# Substitutions in a nanobody against a Kribbella NTF2 family protein

The target was a nuclear transport factor 2 (NTF2) family protein from Kribbella.

Target sequence: MTATETLLELEDQLWRANREGDGSFYAHWLREDALAVSKYGIIDKAAAVPGIQANHSPYLRTPRTDEKVIIVDENTAVITYRVEVTVLLDGQEAQFPSYASTVWNNTSGDWRVVFHQQTAL

Starting nanobody (VHH), numbered sequentially along the chain: QVQLVESGGGLVQPGGSLRLSCAASGFPFSVFRMNWVRQPPGKGLEWVSGIGYNGSAKVYADSVEGRFTIIRDNDKKMVYLQMTSLKTEDTAVYYCAKDNSNFLSLLFLIFTHEGQGTQVTVSS

Backbone model:
């Protein structure tokens, strides 16, 4: 598989792990210094792994569109896309669209996430 | 079941100070971000402040930055909001909230507020 195909599959698995509360996936595939940043705060790996495991929220669907992979160099790539998260709020579905970027790096030998950010639409 | 109990509200004059408290139970408190949100009279919920699991990553809405301080105590499962330089537009019911956002869902303030909140009224 190409690096692009591999990274798109890994990004899909990040969203699957989010929906399913799979903290083990995050424990392996986040680099130790990984950060996710928004206007509401920052989440690091130490918070992300147990937070995912403890929060089995109904993230019902997370379809992505307009995916692009930017190969920065042999060790670093950026994936961008539109994502629409469907969640259950008080028994009713609500949808939240955003543009997202994820930075992957493989200097440790395996691709791992170093950064994620979303811009709400 | 998540339980959040807010207290410390009251009637104060403009320029005054209050410290709100939130007692949390029913979830692994130390691994969740916590937030304060408020509901001004006749309006929807407005995010005020958030704090990371270890007491770092404090963030504030522009309208309260420099005046409010968020603090947490993981041993006591408490969140506090120290409010100073209060203005009439700070009048609201204040709730603490467990932040259900996670590594890939950061922009959606998907939070659970289970308490009745605490009323803050700023009036001369």
């Amino acid at each position: 598989m190409t690096a692009t195909e591999t990274l798109l599959e890994l990004e899909d698995q990040l969203w699957r792990a989010n929906r399913e509360g799979d903290g083990s996936f995050y424990a392996h595939w986040l680099r130790e210094d990984a950060l996710a940043v928004s206007k509401y705060g920052i989440i690091d790996k130490a918070a992300a792994v147990p937070g995912i495991q403890a929060n089995h929220s109904p993230y019902l669907r997370t379809p992505r569109t307009d995916e692009k992979v930017i190969i920065v160099d042999e060790n670093t790539a950026v994936i961008t896309y539109r994502v629409e998260v469907t969640v259950l709020l008080d028994g009713q579905e609500a949808q939240f669209p955003s543009y997202a970027s994820t930075v992957w790096n493989n200097t440790s030998g395996d691709w791992r996430v170093v950064f994620h950010q979303q811009t709400a639409l | 079941q998540v339980q959040l109990v807010e207290s410390g509200g009251g009637l104060v004059q403009p320029g005054g100070s209050l410290r709100l408290s939130c007692a949390a139970s029913g979830f692994p408190f130390s691994v969740f971000r916590m937030n304060w949100v408020r509901q001004p009279p006749g309006k929807g919920l407005e995010w005020v402040s958030g704090i990371g699991y270890n007491g770092s990553a404090k963030v504030y809405a522009d309208s309260v930055e420099g005046r409010f301080t968020i603090i947490r105590d993981n041993d006591k499962k408490m969140v506090y909001l120290q409010m100073t330089s209060l203005k009439t537009e700070d009048t609201a019911v204040y709730y603490c909230a467990k932040d259900n956002s996670n590594f890939l869902s950061l922009l959606f303030l998907i939070f659970t507020h289970e308490g009745q909140g605490t009323q803050v009224t700023v009036s001369s």

All structures and binding effects were computed rather than measured.

## 1. Leu104→Asn

The nanobody substitution Leu104→Asn was predicted to weaken binding. Leucine had nestled among the target's Leu14, Trp15, Asn18, Tyr26 and His116, with a backbone hydrogen bond to Gln118. The variant could not be placed reliably, but a polar amide probably suited this largely hydrophobic pocket poorly.

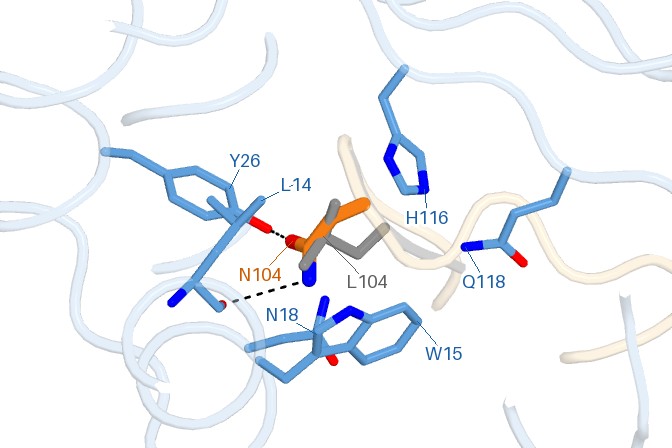
Leu104→Asn, with the old side chain in gray, the new in orange, and target residues including Leu14, Trp15 and Tyr26 in blue. In every panel, a dashed line is a polar contact in that particular model; only those that persist from model to model count as bonds in the text.

## 2. Phe103→Trp

Phe103→Trp left predicted binding about the same and was not kept. Both rings lay against target Tyr26, Leu30, Ala34, Leu35, Ala36, Ala48 and His116. Tryptophan traded Val113 for Ile43 and Asp44, suggesting room for a larger aromatic group but no benefit from it.

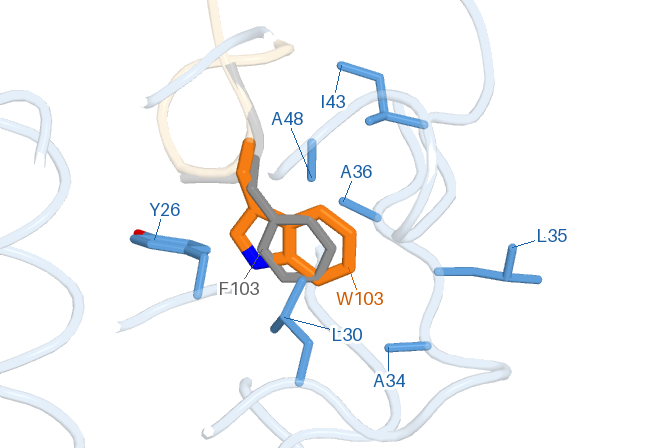
Phe103→Trp among target Tyr26, Leu30, Leu35 and Ile43.

## 3. Leu104→Trp

Leu104→Trp was predicted to diminish binding. As with asparagine, no trustworthy model of the complex emerged. Tryptophan may have been too bulky for the pocket that held leucine, implying that size mattered alongside hydrophobicity.

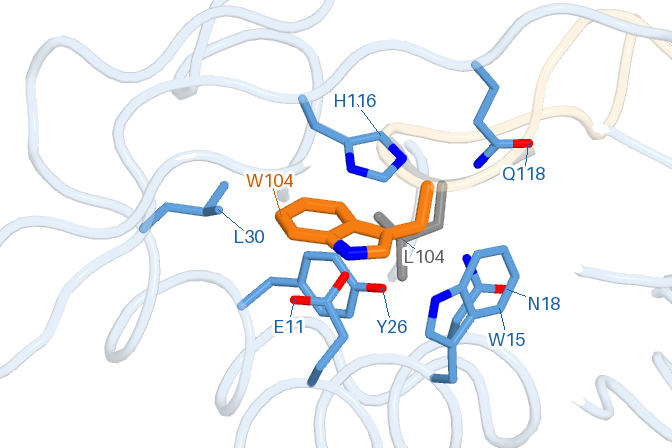
Leu104→Trp with target Trp15, Asn18, Tyr26 and His116.

## 4. Val59→Ser

With Val59→Ser, predicted binding hardly changed, so valine stayed. It had rested against target Tyr40, which serine only grazed. Elsewhere, nanobody Asn100 met target Ser57, while nanobody Ile110 left target Val87. Valine's packing appeared dispensable or easily offset.

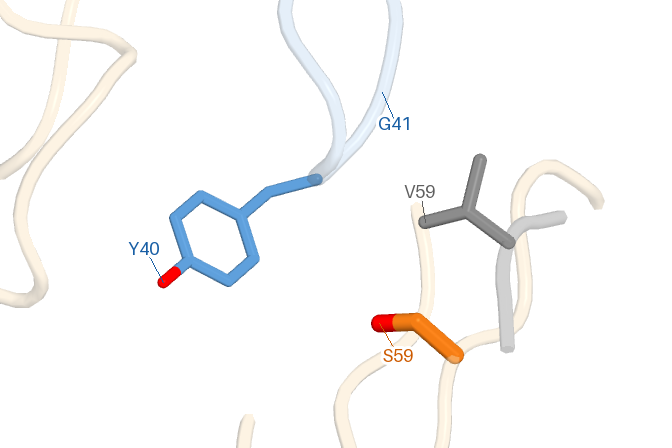
Val59→Ser beside target Tyr40 and Gly41.

## 5. Leu107→Gly

Leu107→Gly was predicted to strengthen binding, and this variant became the parent sequence for the next step. Leucine had leaned on target Ala120, whereas glycine only brushed Ser38, Lys39, Tyr40, Gln118 and Ala120. Nanobody Leu106 also lost contact with target Ser38. The contacts did not explain the gain, though a small, flexible residue may have eased strain in the loop.

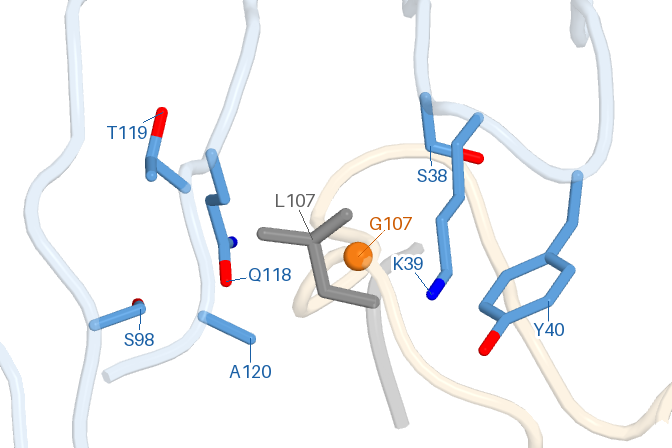
Leu107→Gly near target Ser38, Tyr40, Gln118 and Ala120.

## 6. Arg33→Gln

Arg33→Gln made little difference to predicted binding and was set aside. Arginine had lain against target Tyr40 and hydrogen-bonded to its backbone. Glutamine kept only a glancing contact, suggesting that the hydrogen bond was not essential.

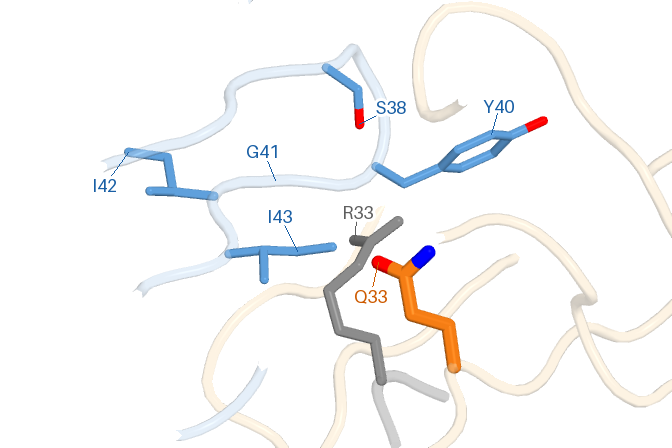
Arg33→Gln beside target Tyr40, Gly41 and Ile43.

## 7. Arg33→Ser and Tyr53→Thr

Together, Arg33→Ser and Tyr53→Thr were predicted to weaken binding. In the parent sequence, Arg33 engaged target Tyr40, while Tyr53 hydrogen-bonded to target Asp44 and touched Ala47. The shorter replacements may have failed to reach these partners, but the variant's placement was uncertain, and this step could not apportion the loss.

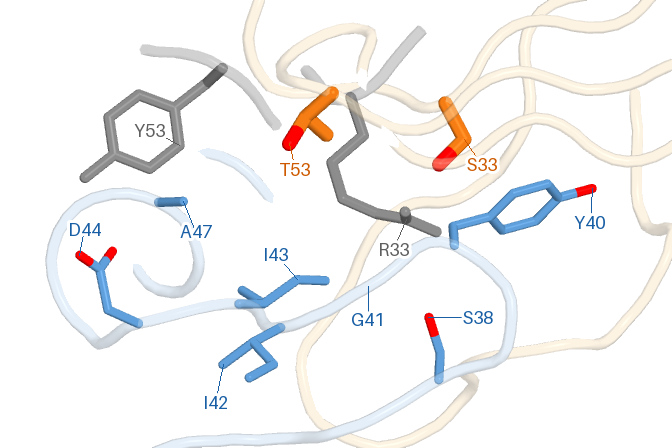
Arg33→Ser and Tyr53→Thr with target Tyr40, Asp44 and Ala47.

## 8. Ser105→Tyr

The substitution Ser105→Tyr was predicted to diminish binding. Serine's backbone hydrogen bond to target Gln118 gave way to ring packing against Trp15, Tyr59, Val85 and Phe96. Nanobody Asn102 shifted from target Ile52 to Tyr59, and nanobody Leu106 regained target Ser38. Accommodating the ring may have cost the loop more than the added contacts repaid.

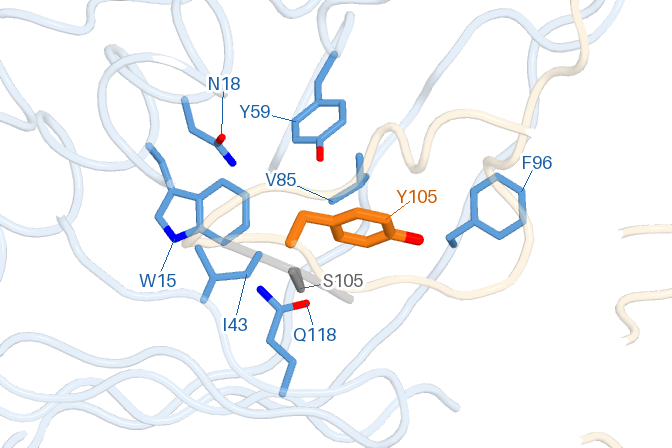
Ser105→Tyr among target Trp15, Tyr59, Phe96 and Gln118.

## 9. Ser101→Asp and Ile110→Val

Pairing Ser101→Asp with Ile110→Val was predicted to weaken binding. Neither residue at 101 contacted the target consistently, while the shorter valine nearly lost isoleucine's contact with target Tyr59. Nanobody Leu104 gained a backbone hydrogen bond to that tyrosine but left target Tyr26, and nanobody Tyr53 left target Ala47. Looser packing or the new charge could have been responsible.

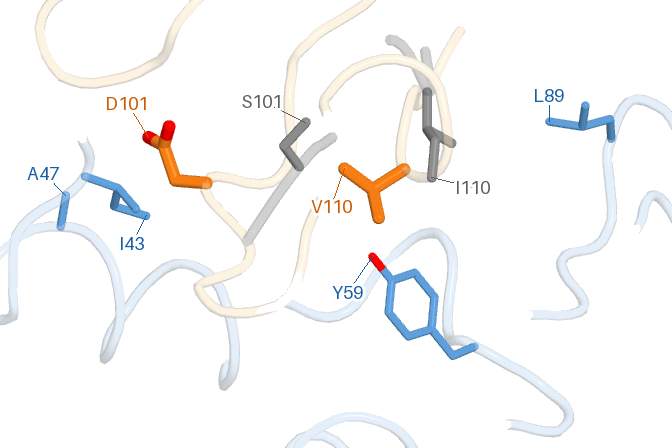
Ser101→Asp and Ile110→Val with target Ile43, Ala47, Tyr59 and Leu89.

## 10. Arg33→Ser

On its own, Arg33→Ser was predicted to diminish binding. Arginine's packing and hydrogen bond with target Tyr40 vanished, although nanobody Leu104 gained a backbone hydrogen bond to target Tyr59. Since glutamine had been tolerated, reaching Tyr40 seemed more important than carrying a positive charge.

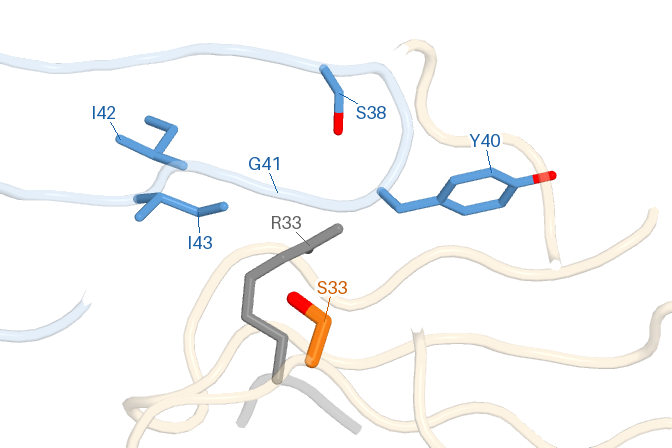
Arg33→Ser with target Ser38, Tyr40 and Gly41.

## 11. Asn102→Ser and Leu106→Val

Combining Asn102→Ser and Leu106→Val left predicted binding essentially level, and neither was retained. Serine preserved the hydrogen bond to target Asn18 but lost contact with Ile52. In the model of the parent sequence, Leu106 lay against target Val85, Phe96 and Gln118. Valine instead met Ala36, Val37, Ser38 and Ile43, and the backbone hydrogen bond moved from Gln118 to Ser38. Nanobody Leu104 also left target Tyr26. Gains and losses may have cancelled.

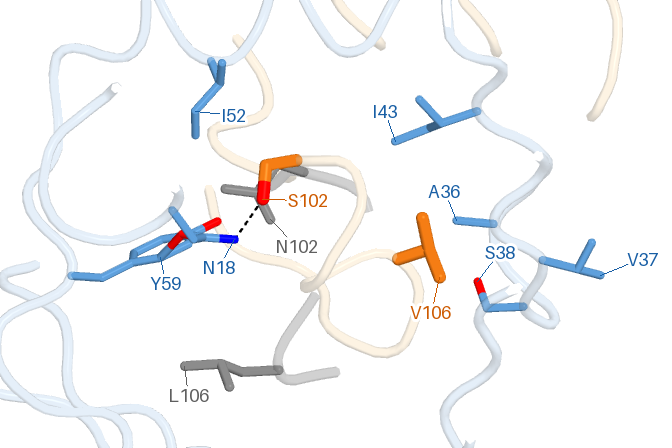
Asn102→Ser and Leu106→Val near target Asn18, Ser38, Ile43 and Ile52, with the old binder overlaid on the new pose.

## 12. Asn102→Gly

Asn102→Gly was predicted to weaken binding. Glycine gave up the hydrogen bond to target Asn18 and the packing against Ile52, merely skimming Ile43. Nanobody Leu104 again left target Tyr26. The serine variant had shared those packing losses, which pointed to the missing hydrogen bond, or glycine's flexibility, as the likely cost.

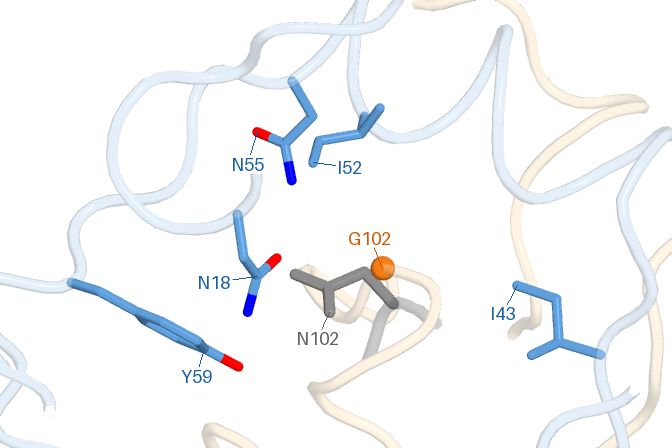
Asn102→Gly with target Asn18, Ile43 and Ile52.

## 13. Leu106→Ala

Leu106→Ala was predicted to boost binding greatly, and it joined Gly107 in the parent sequence. Alanine exchanged leucine's packing around target Val85 and Phe96 for Ile43, while its backbone hydrogen-bonded to Ser38 as well as Gln118. Further hydrogen bonds linked nanobody Asn102 and the Asn100 backbone to target Tyr59, and the Gly107 backbone to target Gln118. Although nanobody Leu104 lost target Asn18, the small side chain apparently let the loop settle more closely.

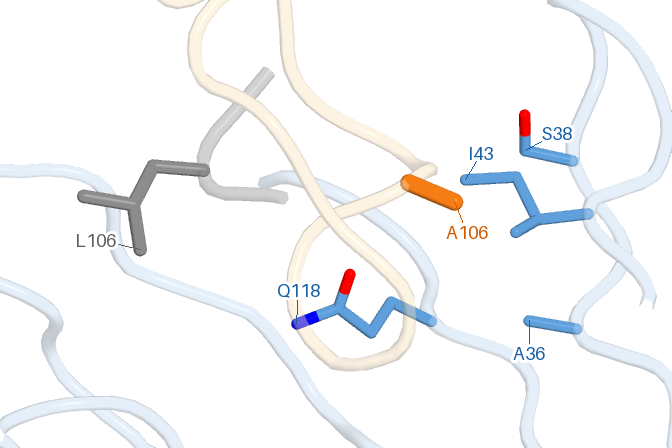
Leu106→Ala beside target Ala36, Ser38, Ile43 and Gln118, with the old binder overlaid on the new pose.

## 14. Gly52→Ser and Asn100→Asp

Jointly, Gly52→Ser and Asn100→Asp were predicted to strengthen binding, and both were carried forward. Serine lightly touched target Tyr40, where glycine had made no lasting contact. Aspartate kept asparagine's interactions with target Ser57 and Tyr59 and added a backbone hydrogen bond to Asn55. Nanobody Leu104 also recovered target Asn18. A fuller polar network may have helped, but neither substitution was tested alone.

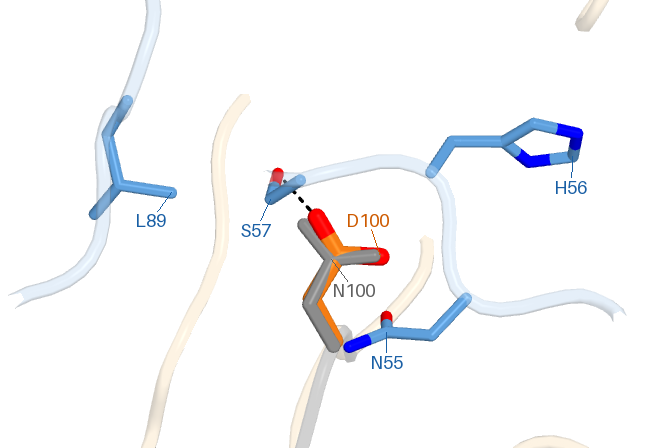
Asn100→Asp near target Asn55, His56, Ser57 and Leu89.

## 15. Ser52→Arg

Ser52→Arg was predicted to diminish binding sharply and was discarded. Where serine had grazed target Tyr40, arginine pressed against Ile42 and formed a salt bridge with Asp44. Nanobody Arg33 and Tyr53 also gained contacts. However, nanobody Val31 and Asn102 lost target Ala47 and Ile52, respectively, and the Gly107 backbone lost its bond to target Gln118. The long side chain may have nudged the nanobody out of position, outweighing the charge pairing.

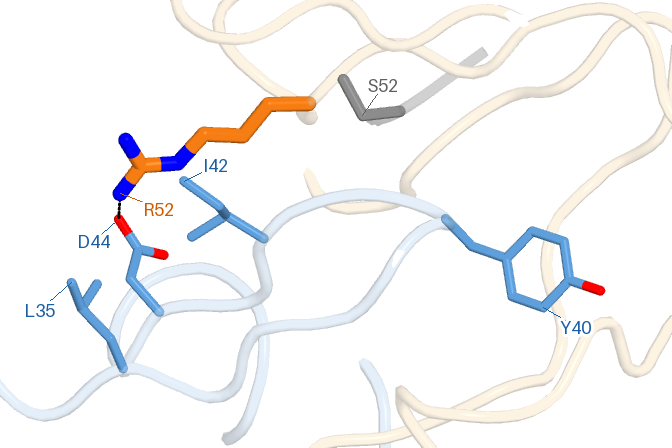
Ser52→Arg among target Leu35, Tyr40, Ile42 and Asp44.

## What the predictions favored

The best design came from step 14 and carried Gly52→Ser, Asn100→Asp, Leu106→Ala and Leu107→Gly. It was predicted to bind far more strongly than the starting nanobody, with a confidently modelled interface.

Final sequence: QVQLVESGGGLVQPGGSLRLSCAASGFPFSVFRMNWVRQPPGKGLEWVSGISYNGSAKVYADSVEGRFTIIRDNDKKMVYLQMTSLKTEDTAVYYCAKDDSNFLSAGFLIFTHEGQGTQVTVSS

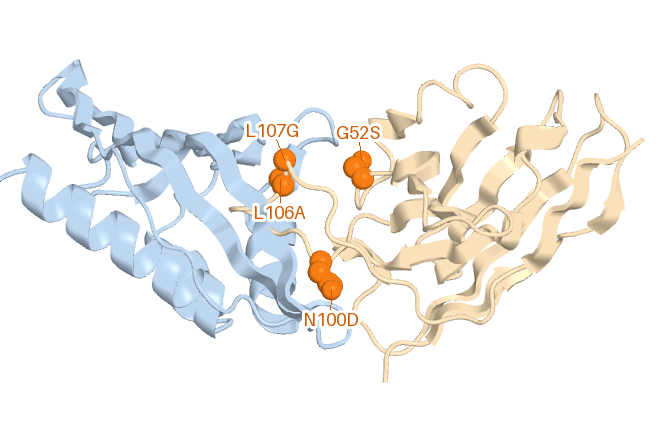
The final complex, with the target pale blue, the nanobody pale orange, and side chains differing from the start as orange spheres.

The predictions favored an interface centered on nanobody residues 100–107: an aromatic ring at 103 and leucine at 104 for the hydrophobic pocket around target Tyr26, and a side chain at 102 able to hydrogen-bond to target Asn18. Small residues suited 105–107, where serine, alanine and glycine formed hydrogen bonds with target Tyr59, Ser38 and Gln118. Nanobody Asp100 and Ser52 were favored as a pair.

Around this core, the preferred design kept a long side chain at 33 against target Tyr40, tyrosine at 53 bonded to target Asp44, and hydrophobic residues at 108 and 110 against target Phe96. The predictions argued against asparagine or tryptophan at 104, glycine at 102, serine at 33, and bulky side chains at 52 or 105–107, even when they added contacts.